# Side-chain chemistry of a minibinder against a Holliday junction resolvase

The site on this Holliday junction resolvase from Bacillales mixes acidic, basic and nonpolar side chains across helices, strands and loops. A binder must cover the nonpolar groups while accommodating the charges beside them.

Target sequence: MSKRTLEFDIPLEPVAQGRPIFSKFGGARDPEKSKKYKDQIKQMLRFNKPDKPLEGPLLVDLTFYREIPSTFSKKKRAAALAGRLLPTQRPDVDNYAKAILDSISGNLYQDDSQVTELRCRKRYSEYLHTHVIIRELQDSKPEQIALEI

The starting binder has three helices and 79 residues: SLEAITLQLIMMTAEEMRKMREILRRIEREGEEETEAEEKRRKKLIRLARALPKLQNAPDDDDEEKIYYINILFEIFGE

All structures and outcomes here are computed, and none has been tested experimentally. Each step makes one mutation in the binder and is compared with the parent sequence, the best design up to that point.

## 1. Leu7Lys

Leu7Lys sharply decreases predicted affinity. In helix 1, Leu7 rests against target Gln43 and Met44, whereas lysine reaches only Gln43. A positive charge is probably unwelcome beside this partly nonpolar patch, and the leucine stays.

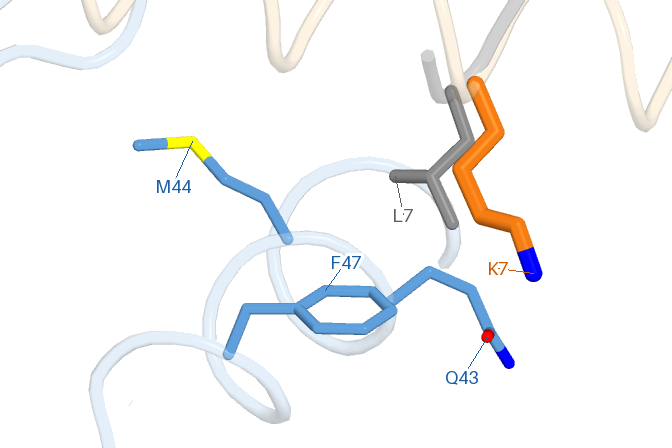
Leu7Lys near target Gln43, Met44 and Phe47, with the old side chain gray, the new one orange and target residues blue. The close-ups each come from a single predicted structure, whose polar contacts are dashed; the text goes by what most predictions agree on, which may be fewer bonds.

## 2. Tyr68Lys

Tyr68Lys leaves predicted affinity about the same and is not kept. Neither side chain makes a lasting contact with the target from this helix 3 position. Elsewhere, binder Leu7 gains target Phe47 while binder Met11 loses target Met44.

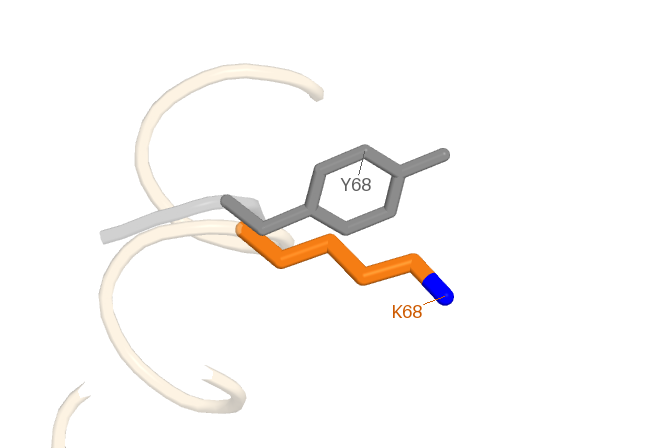
Tyr68Lys, with no target residue near enough to be drawn.

## 3. Leu24Glu

With Leu24Glu the modelled interface improves, and the mutation enters the parent sequence. Leu24, in helix 1, has no persistent partner on the target, and glutamate only grazes target Tyr127. So faint a contact hardly explains the gain, although a polar group may suit the interface rim better than leucine.

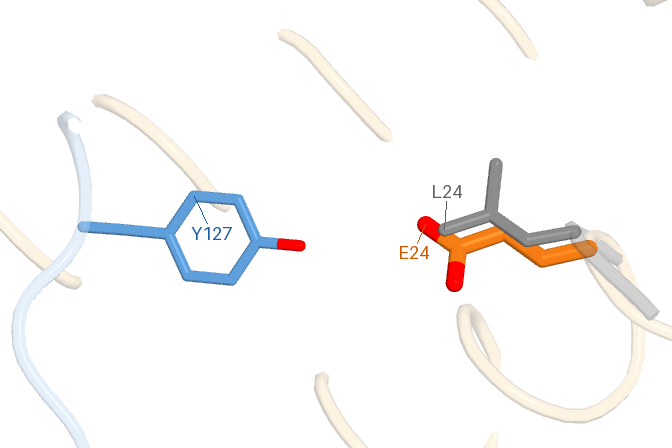
Leu24Glu beside target Tyr127.

## 4. Ala49Trp

Ala49Trp is expected to hurt binding, so alanine remains. Both residues lie against target Tyr127 from helix 2, and the indole finds no new partner. The backbone of binder Ala58 also loses its hydrogen bond to target Lys36, suggesting that the added bulk shifts the binder.

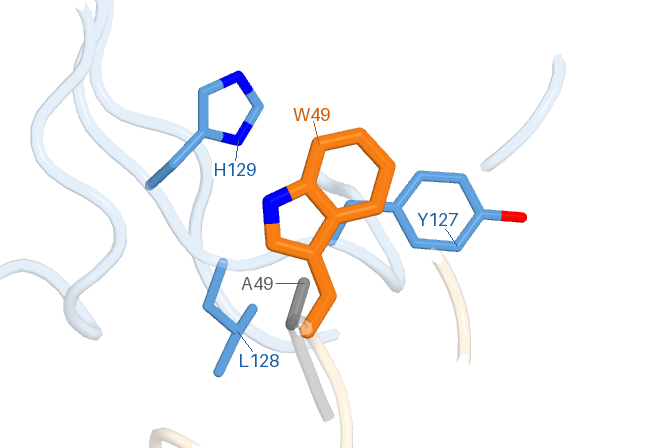
Ala49Trp with target Tyr127, Leu128 and His129.

## 5. Gln56Pro

The modelled interface deteriorates severely with Gln56Pro, which is discarded. Gln56, in helix 2, contacts target Leu12 and Glu13, hydrogen-bonds to the Glu13 backbone, and uses its own backbone to bond to target Lys36. The variant cannot be placed reliably on the target. Proline lacks the side-chain amide and may also distort the helix.

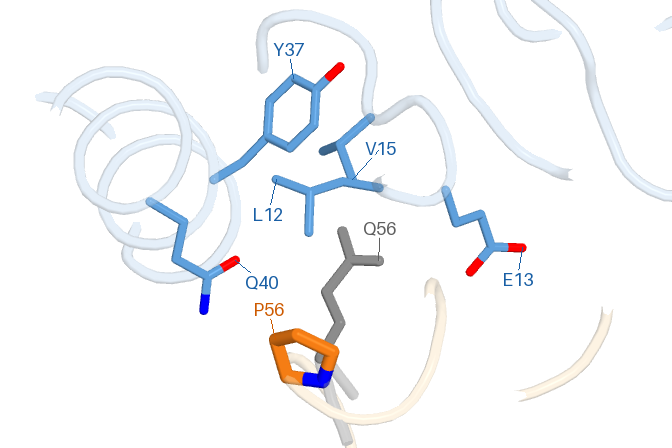
Gln56Pro with target Leu12, Glu13, Val15, Tyr37 and Gln40.

## 6. Leu52Pro

Leu52Pro causes a large decrease in predicted affinity and is dropped. Leu52 extends from helix 2 onto the ring of target Pro11, whereas the variant has no well-defined binding position. Reduced nonpolar coverage and a disturbed helical backbone are both plausible causes.

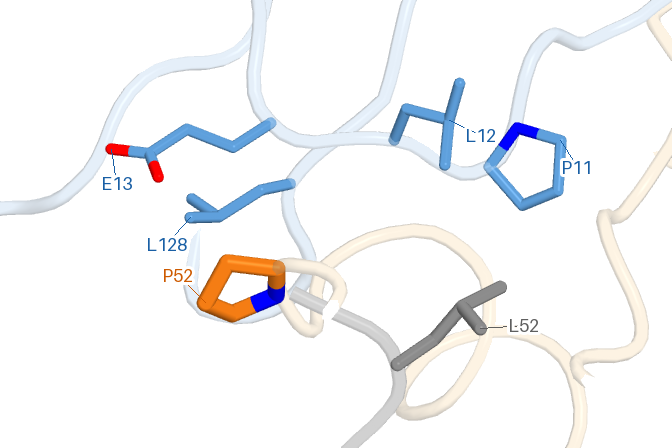
Leu52Pro laid onto the parent's pose, with target Pro11, Leu12, Glu13 and Leu128.

## 7. Leu52Glu

Leu52Glu is expected to hurt binding badly and is also set aside. Again the leucine contact with target Pro11 gives way to an uncertain placement. Glutamate fits helices well, so the likelier problem is a carboxylate shedding water against a hydrocarbon ring that offers no compensation.

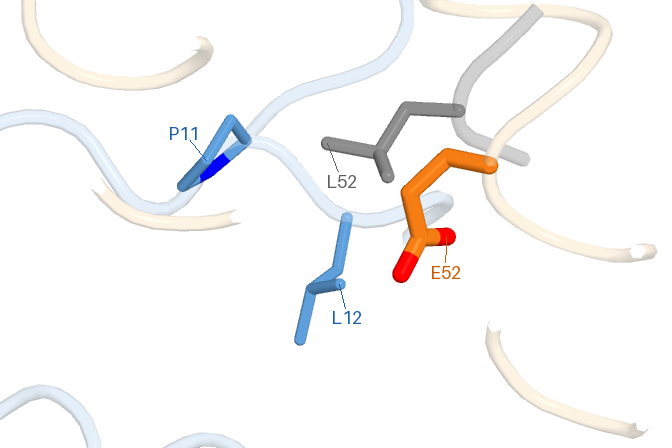
Leu52Glu near target Pro11 and Leu12.

## 8. Leu52Lys

Predicted affinity falls steeply with Leu52Lys, and Leu52 is retained. Lysine merely brushes target Pro11 and Tyr127. Binder Thr13 also loses target Pro11, and binder Arg21 loses a hydrogen bond to target His131. Since either charge is costly, this position appears to need a nonpolar side chain that fits closely.

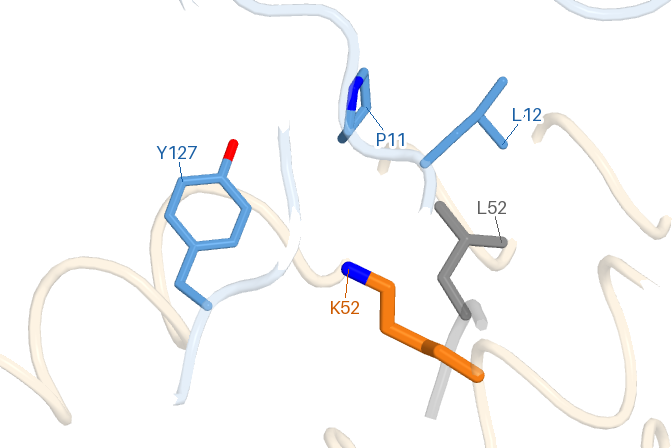
Leu52Lys with target Pro11, Leu12 and Tyr127.

## 9. Met17Leu

Met17Leu makes little difference to predicted affinity, and the parent sequence stands. In helix 1, leucine preserves the methionine's contacts with target Asp9, Pro11 and His129 and adds Tyr127. The two similarly sized nonpolar residues seem to fill this space equally well.

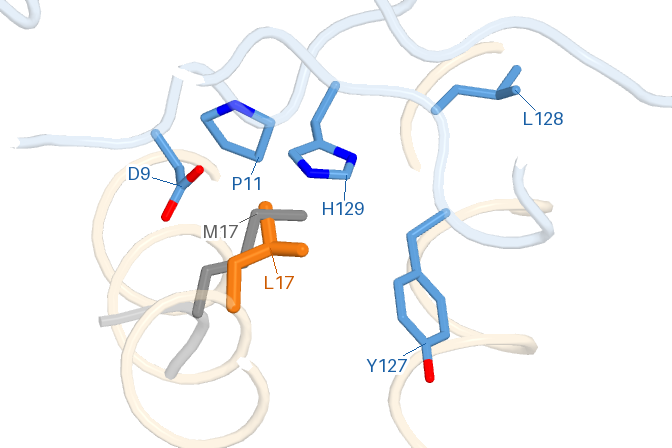
Met17Leu among target Asp9, Pro11, Tyr127, Leu128 and His129.

## 10. Arg21Lys

Arg21Lys decreases predicted affinity and is not adopted. From helix 1, Arg21 forms a salt bridge with target Asp9 and both touches and hydrogen-bonds to target His131. Lysine keeps the bridge and the hydrogen bond and adds a bond to target His129, but no longer lies against His131. Binder Arg50 also loses its salt bridge to target Glu126. Charge alone seems insufficient, and the flat guanidinium group may fit better.

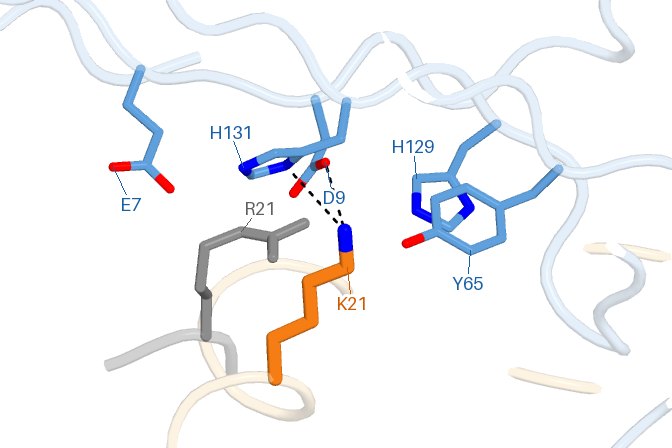
Arg21Lys with target Glu7, Asp9, Tyr65, His129 and His131.

## 11. Pro53Lys

Predicted affinity increases with Pro53Lys, which joins Glu24 in the parent sequence. Lysine maintains the proline's contacts with target Glu13 and Leu128 and adds salt bridges to target Glu13 and Glu67. Binder Arg42 replaces Arg50 as the partner of target Glu126. The gain plausibly comes from matching this acidic patch, and removing proline may also steady helix 2.

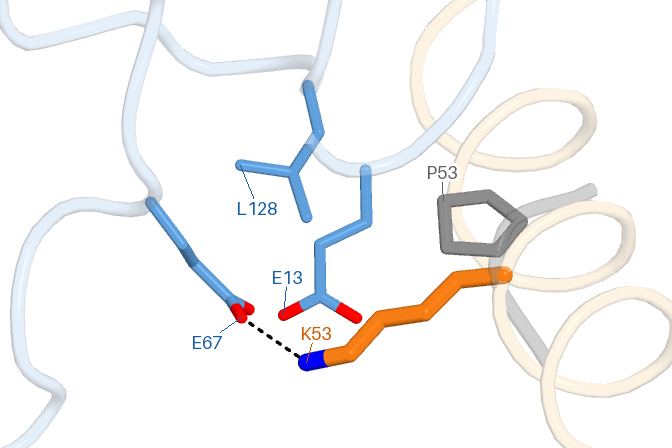
Pro53Lys with target Glu13, Glu67 and Leu128.

## 12. Asp60Glu

The modelled interface is essentially no better or worse with Asp60Glu, so aspartate stays. In the loop after helix 2, either acid pairs with target Lys36 while sitting near the like charge of target Glu32. An extra methylene apparently leaves that balance intact.

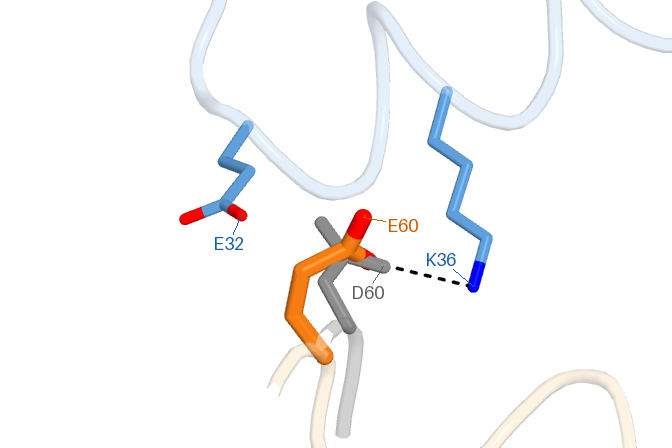
Asp60Glu near target Glu32 and Lys36.

## 13. Glu24Lys

Glu24Lys is expected to help binding and is carried forward alongside Lys53. In the current parent, Glu24 hydrogen-bonds to target Tyr127, and lysine does likewise, so the direct contact does not explain the gain. Binder Arg50 now meets target Glu67, while Lys53 loses its bridge to that residue. Both mutations at position 24 are consistent with a preference for polar groups, with lysine perhaps better matched to the acidic surface around this part of the binder.

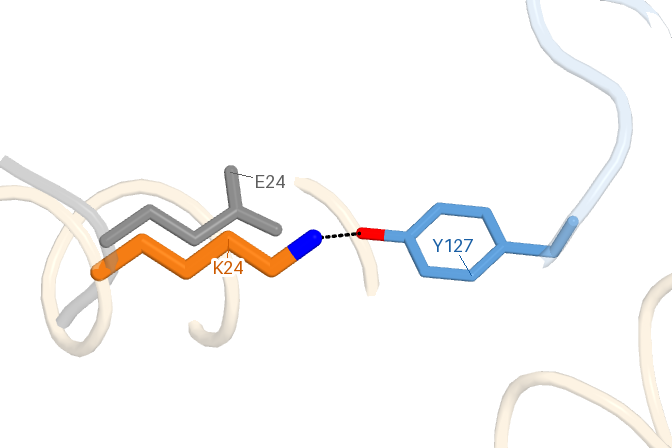
Glu24Lys beside target Tyr127.

## 14. Asn57Lys

Asn57Lys has no clear effect on predicted affinity and is not kept. At the end of helix 2, a hydrogen bond to target Glu13 becomes a salt bridge, while binder Lys53 stops lying against that glutamate. The two lysines may be competing for one partner.

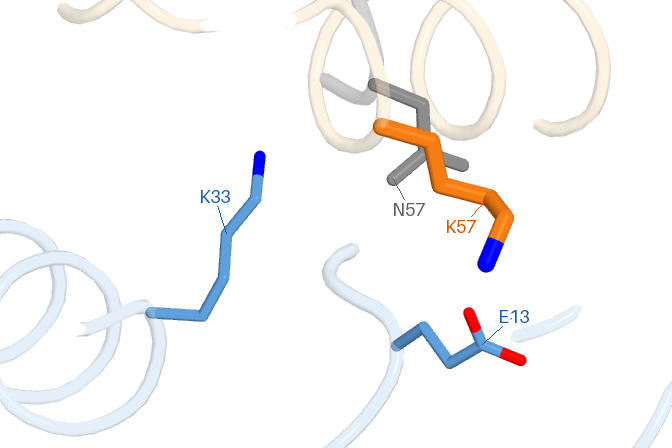
Asn57Lys near target Glu13 and Lys33.

## 15. Leu7His

Predicted affinity holds roughly steady with Leu7His, leaving the parent sequence in place. Histidine gives up target Met44 but stays against target Gln43 and hydrogen-bonds to it. Lysine also lost Met44 in step 1, so its penalty more likely reflects its charge or the lack of a compensating bond.

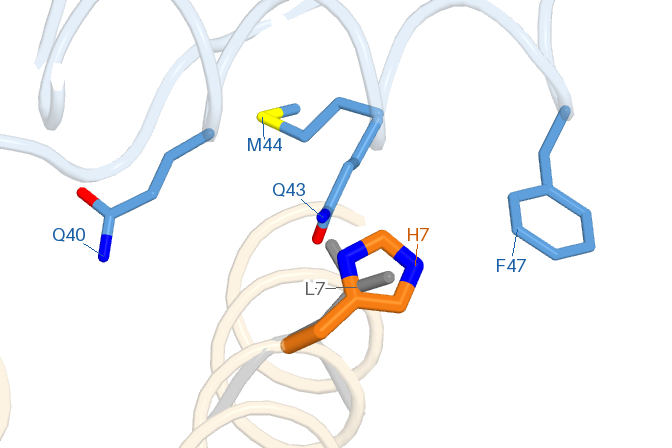
Leu7His with target Gln40, Gln43, Met44 and Phe47.

## 16. Arg21Tyr

With Arg21Tyr the modelled interface deteriorates, and arginine is retained. Tyrosine lies against target His131 but loses both the hydrogen bond to it and the salt bridge to target Asp9. Together with step 10, this suggests that the position benefits from charge and a flat face together, which arginine supplies.

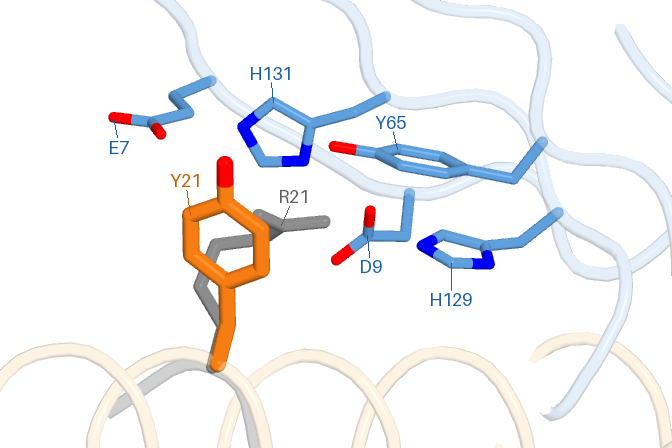
Arg21Tyr with target Glu7, Asp9, Tyr65, His129 and His131.

## The final design

The best design is Leu24Lys + Pro53Lys, with position 24 reached by way of glutamate. Its predicted affinity is far higher than that of the starting binder, and its interface is modelled with confidence.

Final sequence: SLEAITLQLIMMTAEEMRKMREIKRRIEREGEEETEAEEKRRKKLIRLARALKKLQNAPDDDDEEKIYYINILFEIFGE

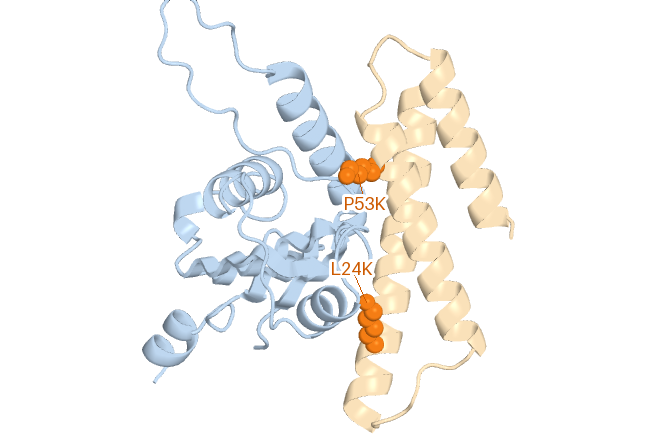
The final complex, with the target pale blue, the binder pale orange and side chains that differ from the start as orange spheres.

## What the predictions favor

The predictions favor nonpolar coverage of target Pro11, by binder Leu52 and by methionine or leucine at 17. Binder Ile10, Thr13 and Ala14 also cover this ring, though they are not varied here. Nearby, Gln56 bonds to the backbone of target Glu13. Against the target helix bearing Gln43 and Met44, binder position 7 accepts leucine or histidine.

Around this center, the modelled interface favors basic residues facing the target's acids: Arg21 at Asp9 and Lys53 at Glu13, supported by the unvaried Arg25, Arg42 and Arg50 at target Glu7, Glu126 and Glu67, respectively. Beside target Tyr127, binder position 24 does best with lysine, and position 49 prefers alanine to tryptophan. Either acid at binder position 60 pairs with target Lys36.

The changes predicted to be most harmful are a charge at binder position 52, lysine at 7, and proline at 52 or 56. Replacing Arg21 with lysine or tyrosine is also unfavorable, and another lysine aimed at target Glu13 is expected to add little.